Redesigning a nanobody against the ribonuclease P protein component of Adlercreutzia

The surface this nanobody covered on the Adlercreutzia ribonuclease P protein component took in several strand residues, an adjoining helix, nearby loops and the end of a helix near the C-terminus. It offered a mix of hydrophobic side chains, charges and exposed backbone.

Target sequence: METIKSNAEISKIFKEGKKSSNKYITVIIFPKNLEELSLNADFEHGLNGRVAFIAGRKNGNACWRNRAKRRLRELTKQFNGPWSGYDVLLVAKHSLTEANYSKVSSTIKNTLQELGLVEPGAE

Starting nanobody: QVQLVESGGGLVQPGGSLRLSCAASRSISRSYIVGWYRQAPGKERESVASHIHDDMTRYADSVKGRFTISRDNAKNTVYLQMNSLKPEDTAVYYCTTYSPVKSEFSWGQGTQVTVSS

Predicted starting complex, target first:
């Protein structure tokens, strides 16, 4: 799973990305810059999706942060992330670790559908 | 693969306007990344404008305030309104789309824009 490693890139996505929230997470999407892609090179390689899992210290201790990130990773896998063409931040709220996985999963699916990262049917 | 057909190019004098259209063969979801690129003779393709989701747009610095990208999902069409055209805007303009869910990247054939007195 490819991750966003630069604090500068993460900050840009927080500032400029499209956000959608529920009681468990905030999802922030940022389309990759097509200008940065070489049209003479493997464009699929340059359009690979990346994720960052954000669990702030204000929402819990290190134990909570580790559990939150693990759950975000599991959810990302379930919904076929990372999502090609996008950098995505998944920002945990405290309640993410407190609810049943099934409830969290169904709520997050709706948020991802709102952002167009999950489709209900064929194109 | 979405097929894209550009139209609306032509010869125009400096200061003039053109509206480029890009007709898509299928519905374009709001999650598609759509864009206009241009390529002048002897130069690499460069991004001109991109429309990302319903409300995110980007423009090259050289066209900010003069060009506007939009899309009409009911007509499966993407537009580039070009105002205050300059000779340096002369290029072949390409429409592009990328579907993050389908992992499909599409280019049109291009339309020539020539800005000359």
């Amino acid at each position: 799973m490819e991750t966003i490693k630069s604090n500068a890139e993460i900050s840009k996505i927080f500032k400029e990305g499209k956000k959608s929230s529920n009681k468990y997470i905030t999802v922030i999407i940022f389309p990759k810059n097509l200008e940065e892609l070489s049209l003479n090179a493997d464009f699929e390689h340059g359009l690979n999706g990346r994720v960052a899992f954000i669990a702030g210290r204000k929402n819990g201790n290190a134990c909570w942060r580790n559990r939150a990130k693990r759950r975000l990773r599991e959810l990302t896998k379930q919904f076929n992330g990372p999502w090609s063409g996008y950098d995505v931040l998944l920002v945990a709220k405290h309640s993410l670790t407190e609810a049943n996985y099934s409830k969290v999963s169904s709520t997050i699916k709706n948020t991802l559908q709102e952002l167009g990262l999950v489709e209900p049917g064929a194109e | 693969q979405v097929q894209l057909v550009e139209s609306g190019g032509g010869l125009v004098q400096p200061g003039g306007s053109l509206r480029l259209s890009c007709a898509a063969s299928r519905s374009i979801s709001r999650s598609y990344i759509v864009g206009w690129y241009r390529q002048a003779p002897g130069k690499e393709r460069e991004s001109v404008a991109s429309h990302i989701h319903d409300d995110m747009t980007r423009y090259a610095d050289s066209v900010k305030g003069r060009f506007t990208i939009s899309r009409d999902n009911a007509k499966n069409t993407v537009y580039l309104q070009m105002n205050s055209l300059k000779p340096e805007d002369t290029a072949v303009y390409y429409c592009t789309t990328y579907s993050p869910v389908k992992s499909e990247f599409s280019w049109g054939q291009g339309t020539q824009v020539t800005v000359s007195s």

All structures and shifts in binding here were computed from predicted interfaces, not measured. Numbering runs sequentially along each chain, without an antibody scheme. Each round changed the template, meaning the best nanobody up to that point.

1. Phe105→Leu changed a CDR3 ring that lay against target Phe43 and Leu47. Computed binding stayed about level, and the template was kept. The leucine could not be placed reliably, so its contacts offered no explanation.

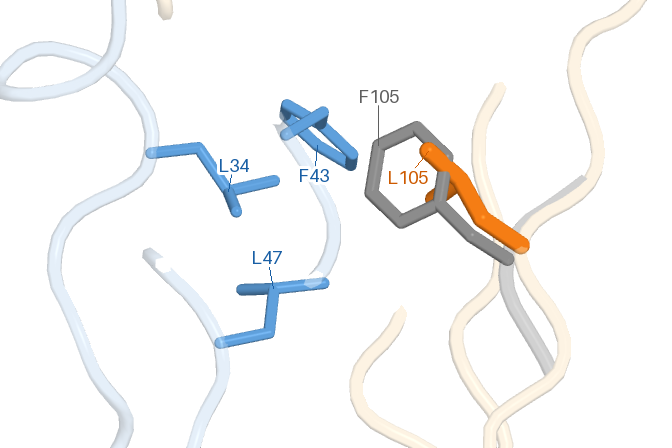
Phe105→Leu, with the old side chain in gray, the new one in orange, and target Leu34, Phe43 and Leu47 in blue. Dashes in these pictures mark polar contacts in a single prediction; the discussion ignores those that don't recur across predictions.

2. Ile52→Phe/His53→Tyr/Pro100→Val altered CDR2 and CDR3. Ile52 had touched target Pro31, His53 had hydrogen-bonded to the backbone of target Leu115, and Pro100 had rested on target Tyr86. Computed binding went up sharply, and this became the template.

In a shifted pose, Phe52 spanned target Pro31 and Tyr86, while Val100 met target Trp83 and Tyr86. Tyr53 lay along target Glu114 and Leu115, with backbone hydrogen bonds involving Tyr86 and Glu114. Binder Ser31 traded its hydrogen bonds to target Tyr86 and Gly116 for one to Glu119. Fuller coverage around Tyr86 probably helped, though no single change could be credited.

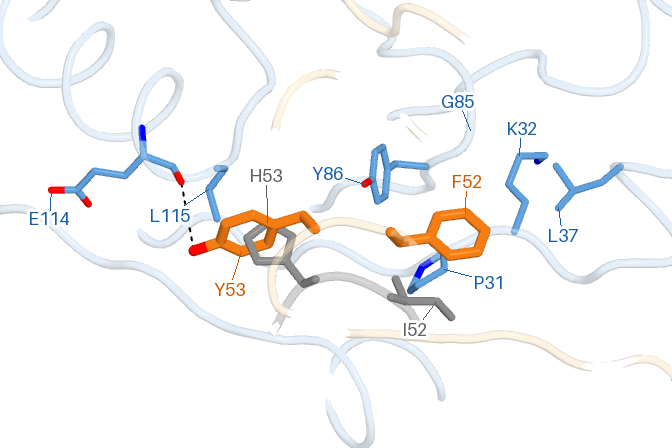
His53→Tyr and Ile52→Phe near target Pro31, Tyr86, Glu114 and Leu115.

3. Phe105→Leu was tried on the new template, where the ring touched target Phe43, Glu44 and Leu47. Computed binding went down. Leucine reached only Phe43, and binder Arg30 lost its hydrogen bond to target Glu114. The ring's reach may have mattered more in the shifted pose than in the original one.

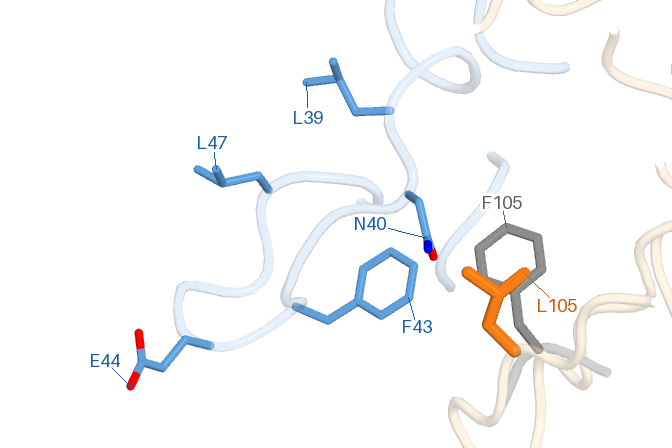
Phe105→Leu beside target Phe43, Glu44 and Leu47.

4. Ser31→Trp replaced a CDR1 serine that touched target Gly116 and hydrogen-bonded to Glu119. Computed binding went down steeply. The tryptophan's position was uncertain, but it may have been too bulky so close to the target loop.

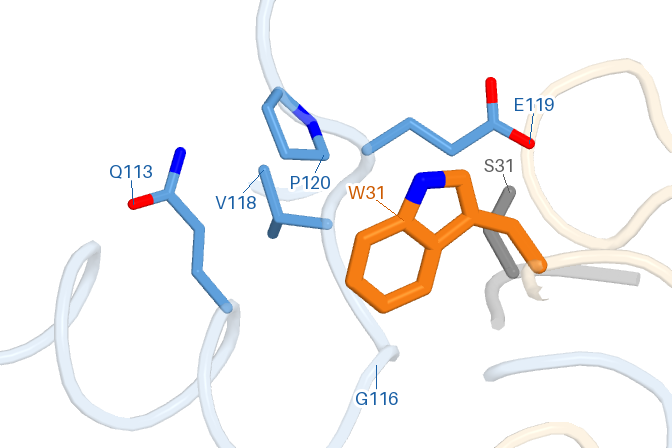
Ser31→Trp near target Gly116, Val118 and Glu119.

5. Arg30→Lys/Tyr53→Leu/Asp54→Tyr involved CDR1 and CDR2. Arg30 and Tyr53 had both hydrogen-bonded to the backbone of target Glu114, and Asp54 had formed a salt bridge with target Lys18. Together the changes sent computed binding down. Lys30 kept its hydrogen bond, whereas Leu53 touched target Tyr86 and Leu115 but lost Glu114. Tyr54 lay against target Lys18, Ile29 and Leu115 with no charge to pair. The added packing perhaps failed to repay the lost polar contacts.

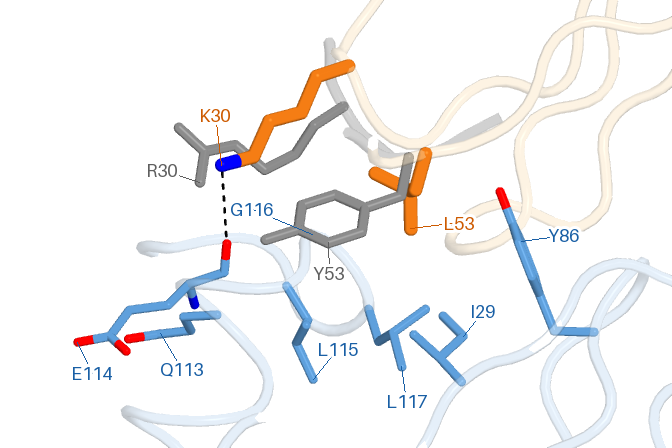
Tyr53→Leu and Arg30→Lys near target Tyr86, Glu114 and Leu115.

6. Met56→Lys/Tyr98→Trp/Ser103→Arg spanned CDR2 and CDR3. Met56 had touched target Lys18 and Pro31, Tyr98 had met target Leu47 and hydrogen-bonded to Ser84, and Ser103 had grazed that same serine. Computed binding went far down. None of the new residues had a dependable position, so repulsion between binder Lys56 and target Lys18 was only one possible cause.

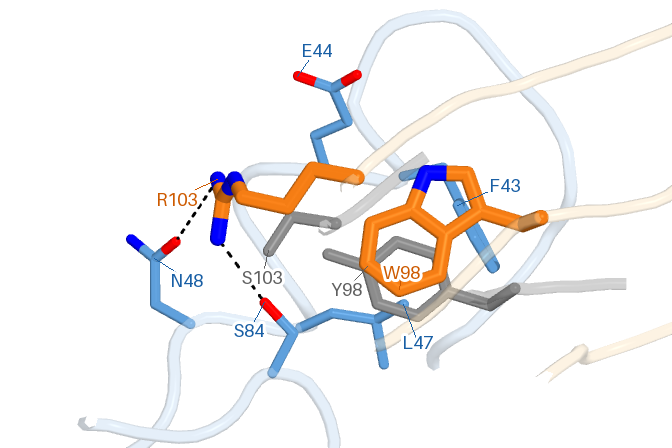
Tyr98→Trp and Ser103→Arg near target Phe43, Leu47 and Ser84.

7. Ser103→Thr added a methyl group to the CDR3 residue that brushed target Ser84. Computed binding went down. Threonine made no lasting target contact, and binder Asp54 lost its packing against target Lys18. These small differences did not clearly explain the drop.

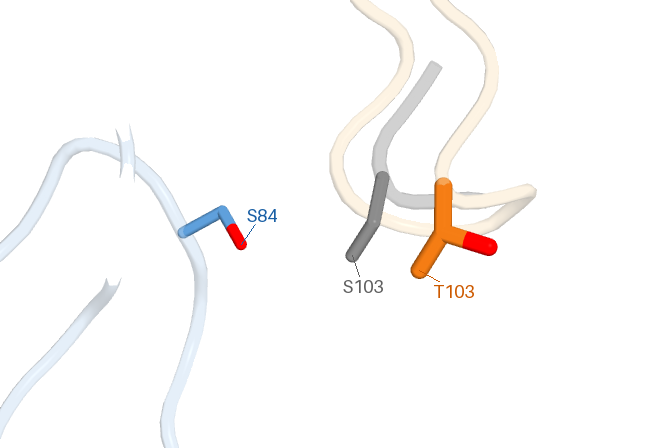
Ser103→Thr beside target Ser84.

8. Ser99→Asn changed a CDR3 residue with no regular hold on the target. Computed binding went up, and Asn99 joined the template. The asparagine also stayed clear of the target, but binder Arg30 gained packing against target Glu114, binder Ser31 hydrogen-bonded to the backbone of target Gly116, and binder Val101 reached target Leu117. Binder Phe105 lost target Leu47. The benefit was probably indirect, perhaps through the shape of CDR3.

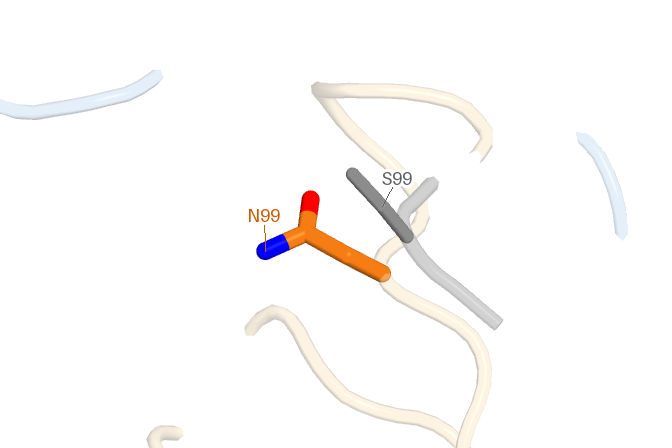
Ser99→Asn, with no target residue near enough to draw.

9. Phe52→Met put a flexible chain in place of the CDR2 ring spanning target Pro31 and Tyr86. It took computed binding down a long way. Methionine had no trustworthy placement, and it may have lacked the rigid shape to sit against those two target rings.

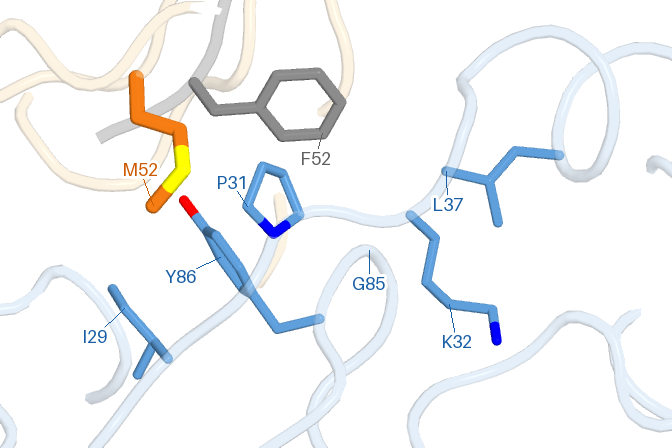
Phe52→Met near target Pro31, Gly85 and Tyr86.

10. Tyr98→Phe removed the hydroxyl from a CDR3 residue that touched target Leu47 and hydrogen-bonded to Ser84. Computed binding was essentially unchanged, and the template kept tyrosine. Phenylalanine still touched both residues without the hydrogen bond, suggesting that the bond added little.

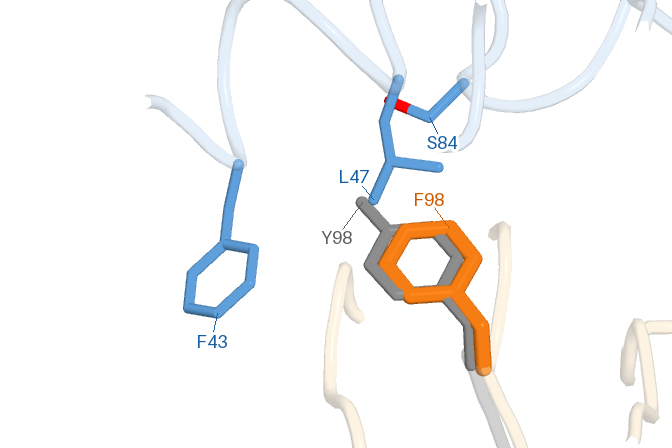
Tyr98→Phe beside target Phe43, Leu47 and Ser84.

11. Tyr53→Arg replaced the CDR2 ring lying against target Tyr86, Glu114 and Leu115. Computed binding went down heavily. The arginine's placement was unclear, but a flexible, charged chain plausibly suited this partly hydrophobic patch less well than a flat ring.

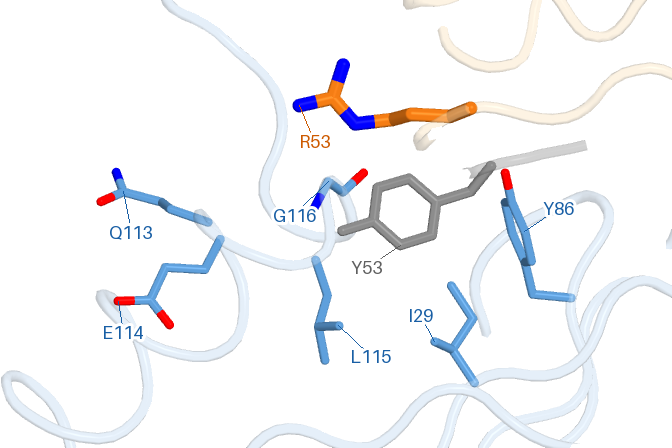
Tyr53→Arg near target Tyr86, Glu114 and Leu115.

12. Phe52→Tyr/Arg58→Pro/Tyr98→Phe altered the rings facing target Pro31 and Leu47, respectively, plus a CDR2 arginine that hydrogen-bonded to the backbone of target Pro31 and Lys32. Computed binding went down by a wide margin. None of the three could be positioned with confidence. Since Tyr98→Phe alone had been neutral, suspicion fell on the new hydroxyl at 52 or on proline's inability to donate arginine's hydrogen bonds.

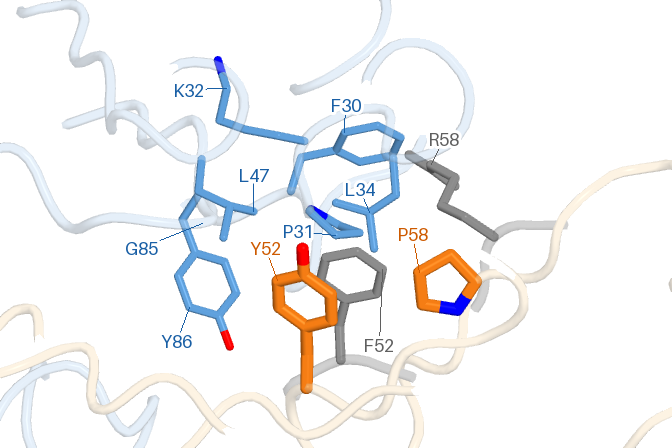
Phe52→Tyr and Arg58→Pro near target Pro31, Lys32, Leu34 and Tyr86.

13. Phe52→Trp enlarged the ring that met target Pro31 and Tyr86. Computed binding went down sharply. Tryptophan kept both contacts and added target Lys32 and Gly85, while binder Val101 lost target Leu117. Although it touched more of the target, its bulk may have disturbed the fit elsewhere.

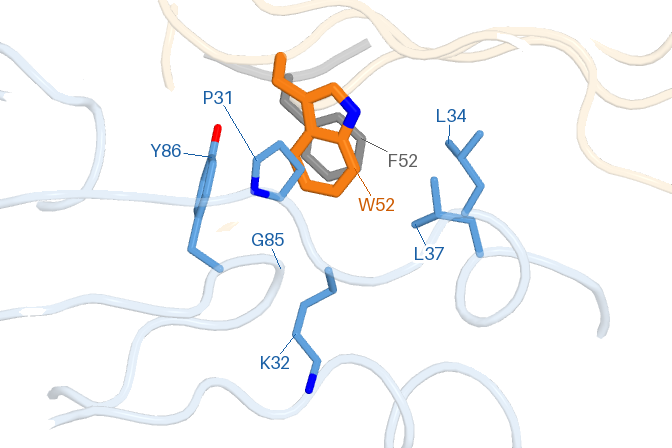
Phe52→Trp among target Pro31, Lys32, Gly85 and Tyr86.

14. Phe52→Leu swapped the same ring over target Pro31 and Tyr86 for a branched aliphatic chain. This drove computed binding far down. Leucine's position was unresolved and, as with methionine, hydrophobicity alone seemed insufficient.

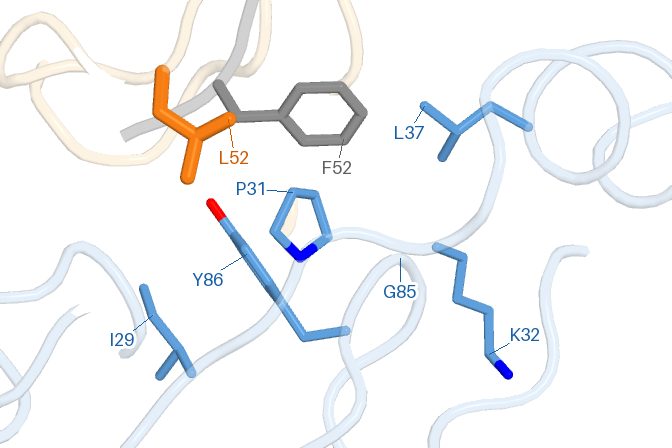
Phe52→Leu near target Pro31, Gly85 and Tyr86.

15. Phe52→Pro brought a small, rigid residue to the contact with target Pro31 and Tyr86. Computed binding went down, though less than with the other replacements here. Proline kept only Pro31, and binder Tyr53 lost target Leu115. Meanwhile, binder Ser103 gained a hydrogen bond to target Ser84 and binder Phe105 regained target Leu47, which may have cushioned the loss.

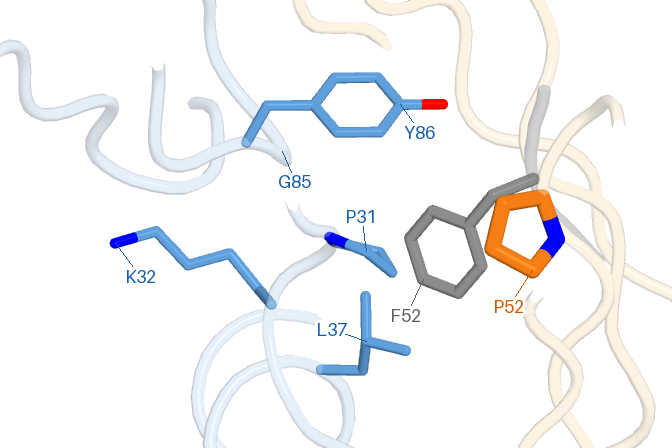
Phe52→Pro beside target Pro31 and Tyr86.

16. Ser50→Ala/Tyr53→Arg/Val101→Ala affected CDR2 and CDR3. Ser50 had skimmed target Leu34 and Leu37, Tyr53 had covered target Tyr86, Glu114 and Leu115, and Val101 had touched target Leu117 through Glu119. Computed binding went down steeply. Arg53 hydrogen-bonded to the backbone of target Glu114 and Leu115, but left Tyr86 and sat near the like charge of target Lys18. Ala101 lost target Leu117, and Ala50 only brushed target Leu34. Given round 11, the arginine could have accounted for the drop.

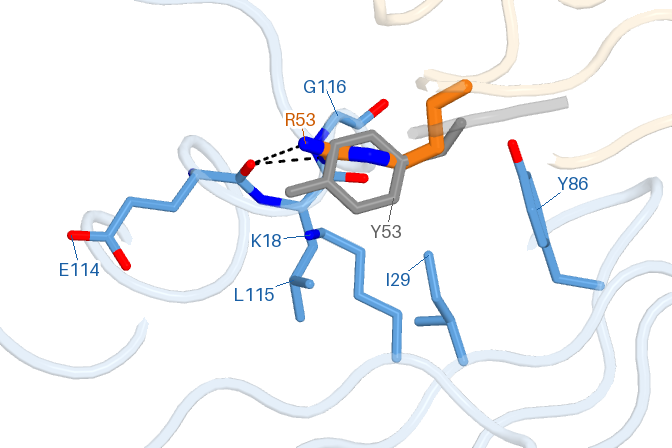
Tyr53→Arg near target Lys18, Tyr86, Glu114 and Leu115.

17. Tyr53→Arg/Tyr59→Leu/Lys102→Arg changed the ring on target Tyr86 and two peripheral residues that grazed target Leu34 and Glu119, respectively. Again computed binding went far down. Arg53 bonded to the backbone of target Glu114 and Leu115 but lost Tyr86, and binder Leu59 and Arg102 made no consistent contact. Replacing Tyr53 was the likeliest cause.

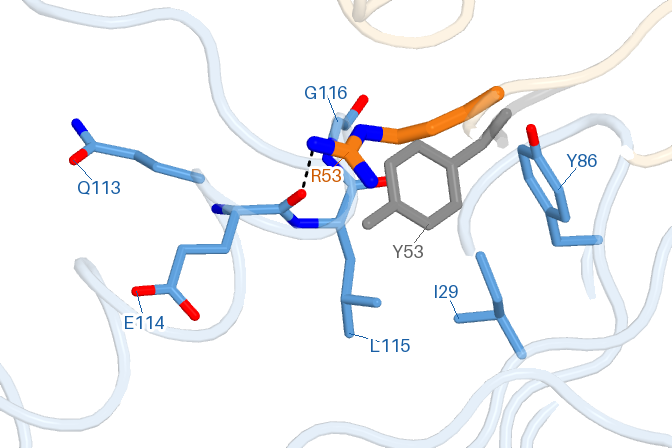
Tyr53→Arg near target Ile29, Tyr86, Glu114 and Leu115.

The best design was the template from round 8, carrying Ile52→Phe/His53→Tyr/Ser99→Asn/Pro100→Val. Its computed binding was far above that of the start, and its interface was predicted with moderate confidence.

Final nanobody: QVQLVESGGGLVQPGGSLRLSCAASRSISRSYIVGWYRQAPGKERESVASHFYDDMTRYADSVKGRFTISRDNAKNTVYLQMNSLKPEDTAVYYCTTYNVVKSEFSWGQGTQVTVSS

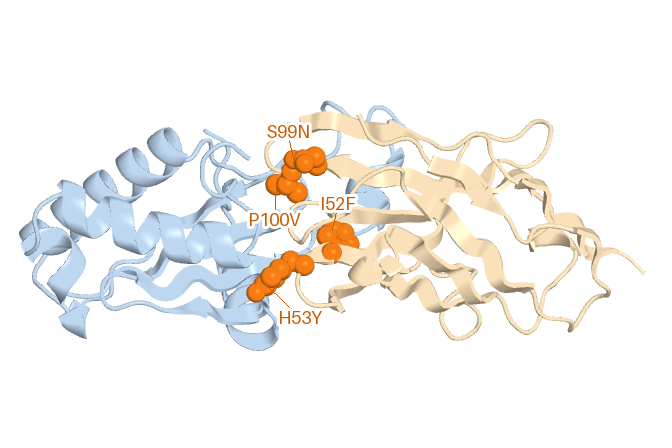
The final complex, with the target in pale blue, the binder in pale orange and the changed side chains as orange spheres.

For this target, the predictions favored an aromatic pair in CDR2: phenylalanine at 52 against target Pro31 and Tyr86, and tyrosine at 53 across target Tyr86, Glu114 and Leu115. In CDR3 they favored asparagine at 99 and, in the shifted pose, phenylalanine at 105 against target Phe43. Either tyrosine or phenylalanine served at 98.

The best design also had valines at 100 and 101 against target Trp83 and the C-terminal loop, binder Asp54 paired with target Lys18, and binder Arg30 and Arg58 bonded to exposed target backbone. None of those positions was tested alone.

The predictions argued against replacing Phe52 with anything tried, whether larger or aliphatic, and against arginine at 53, tryptophan at 31 and threonine at 103.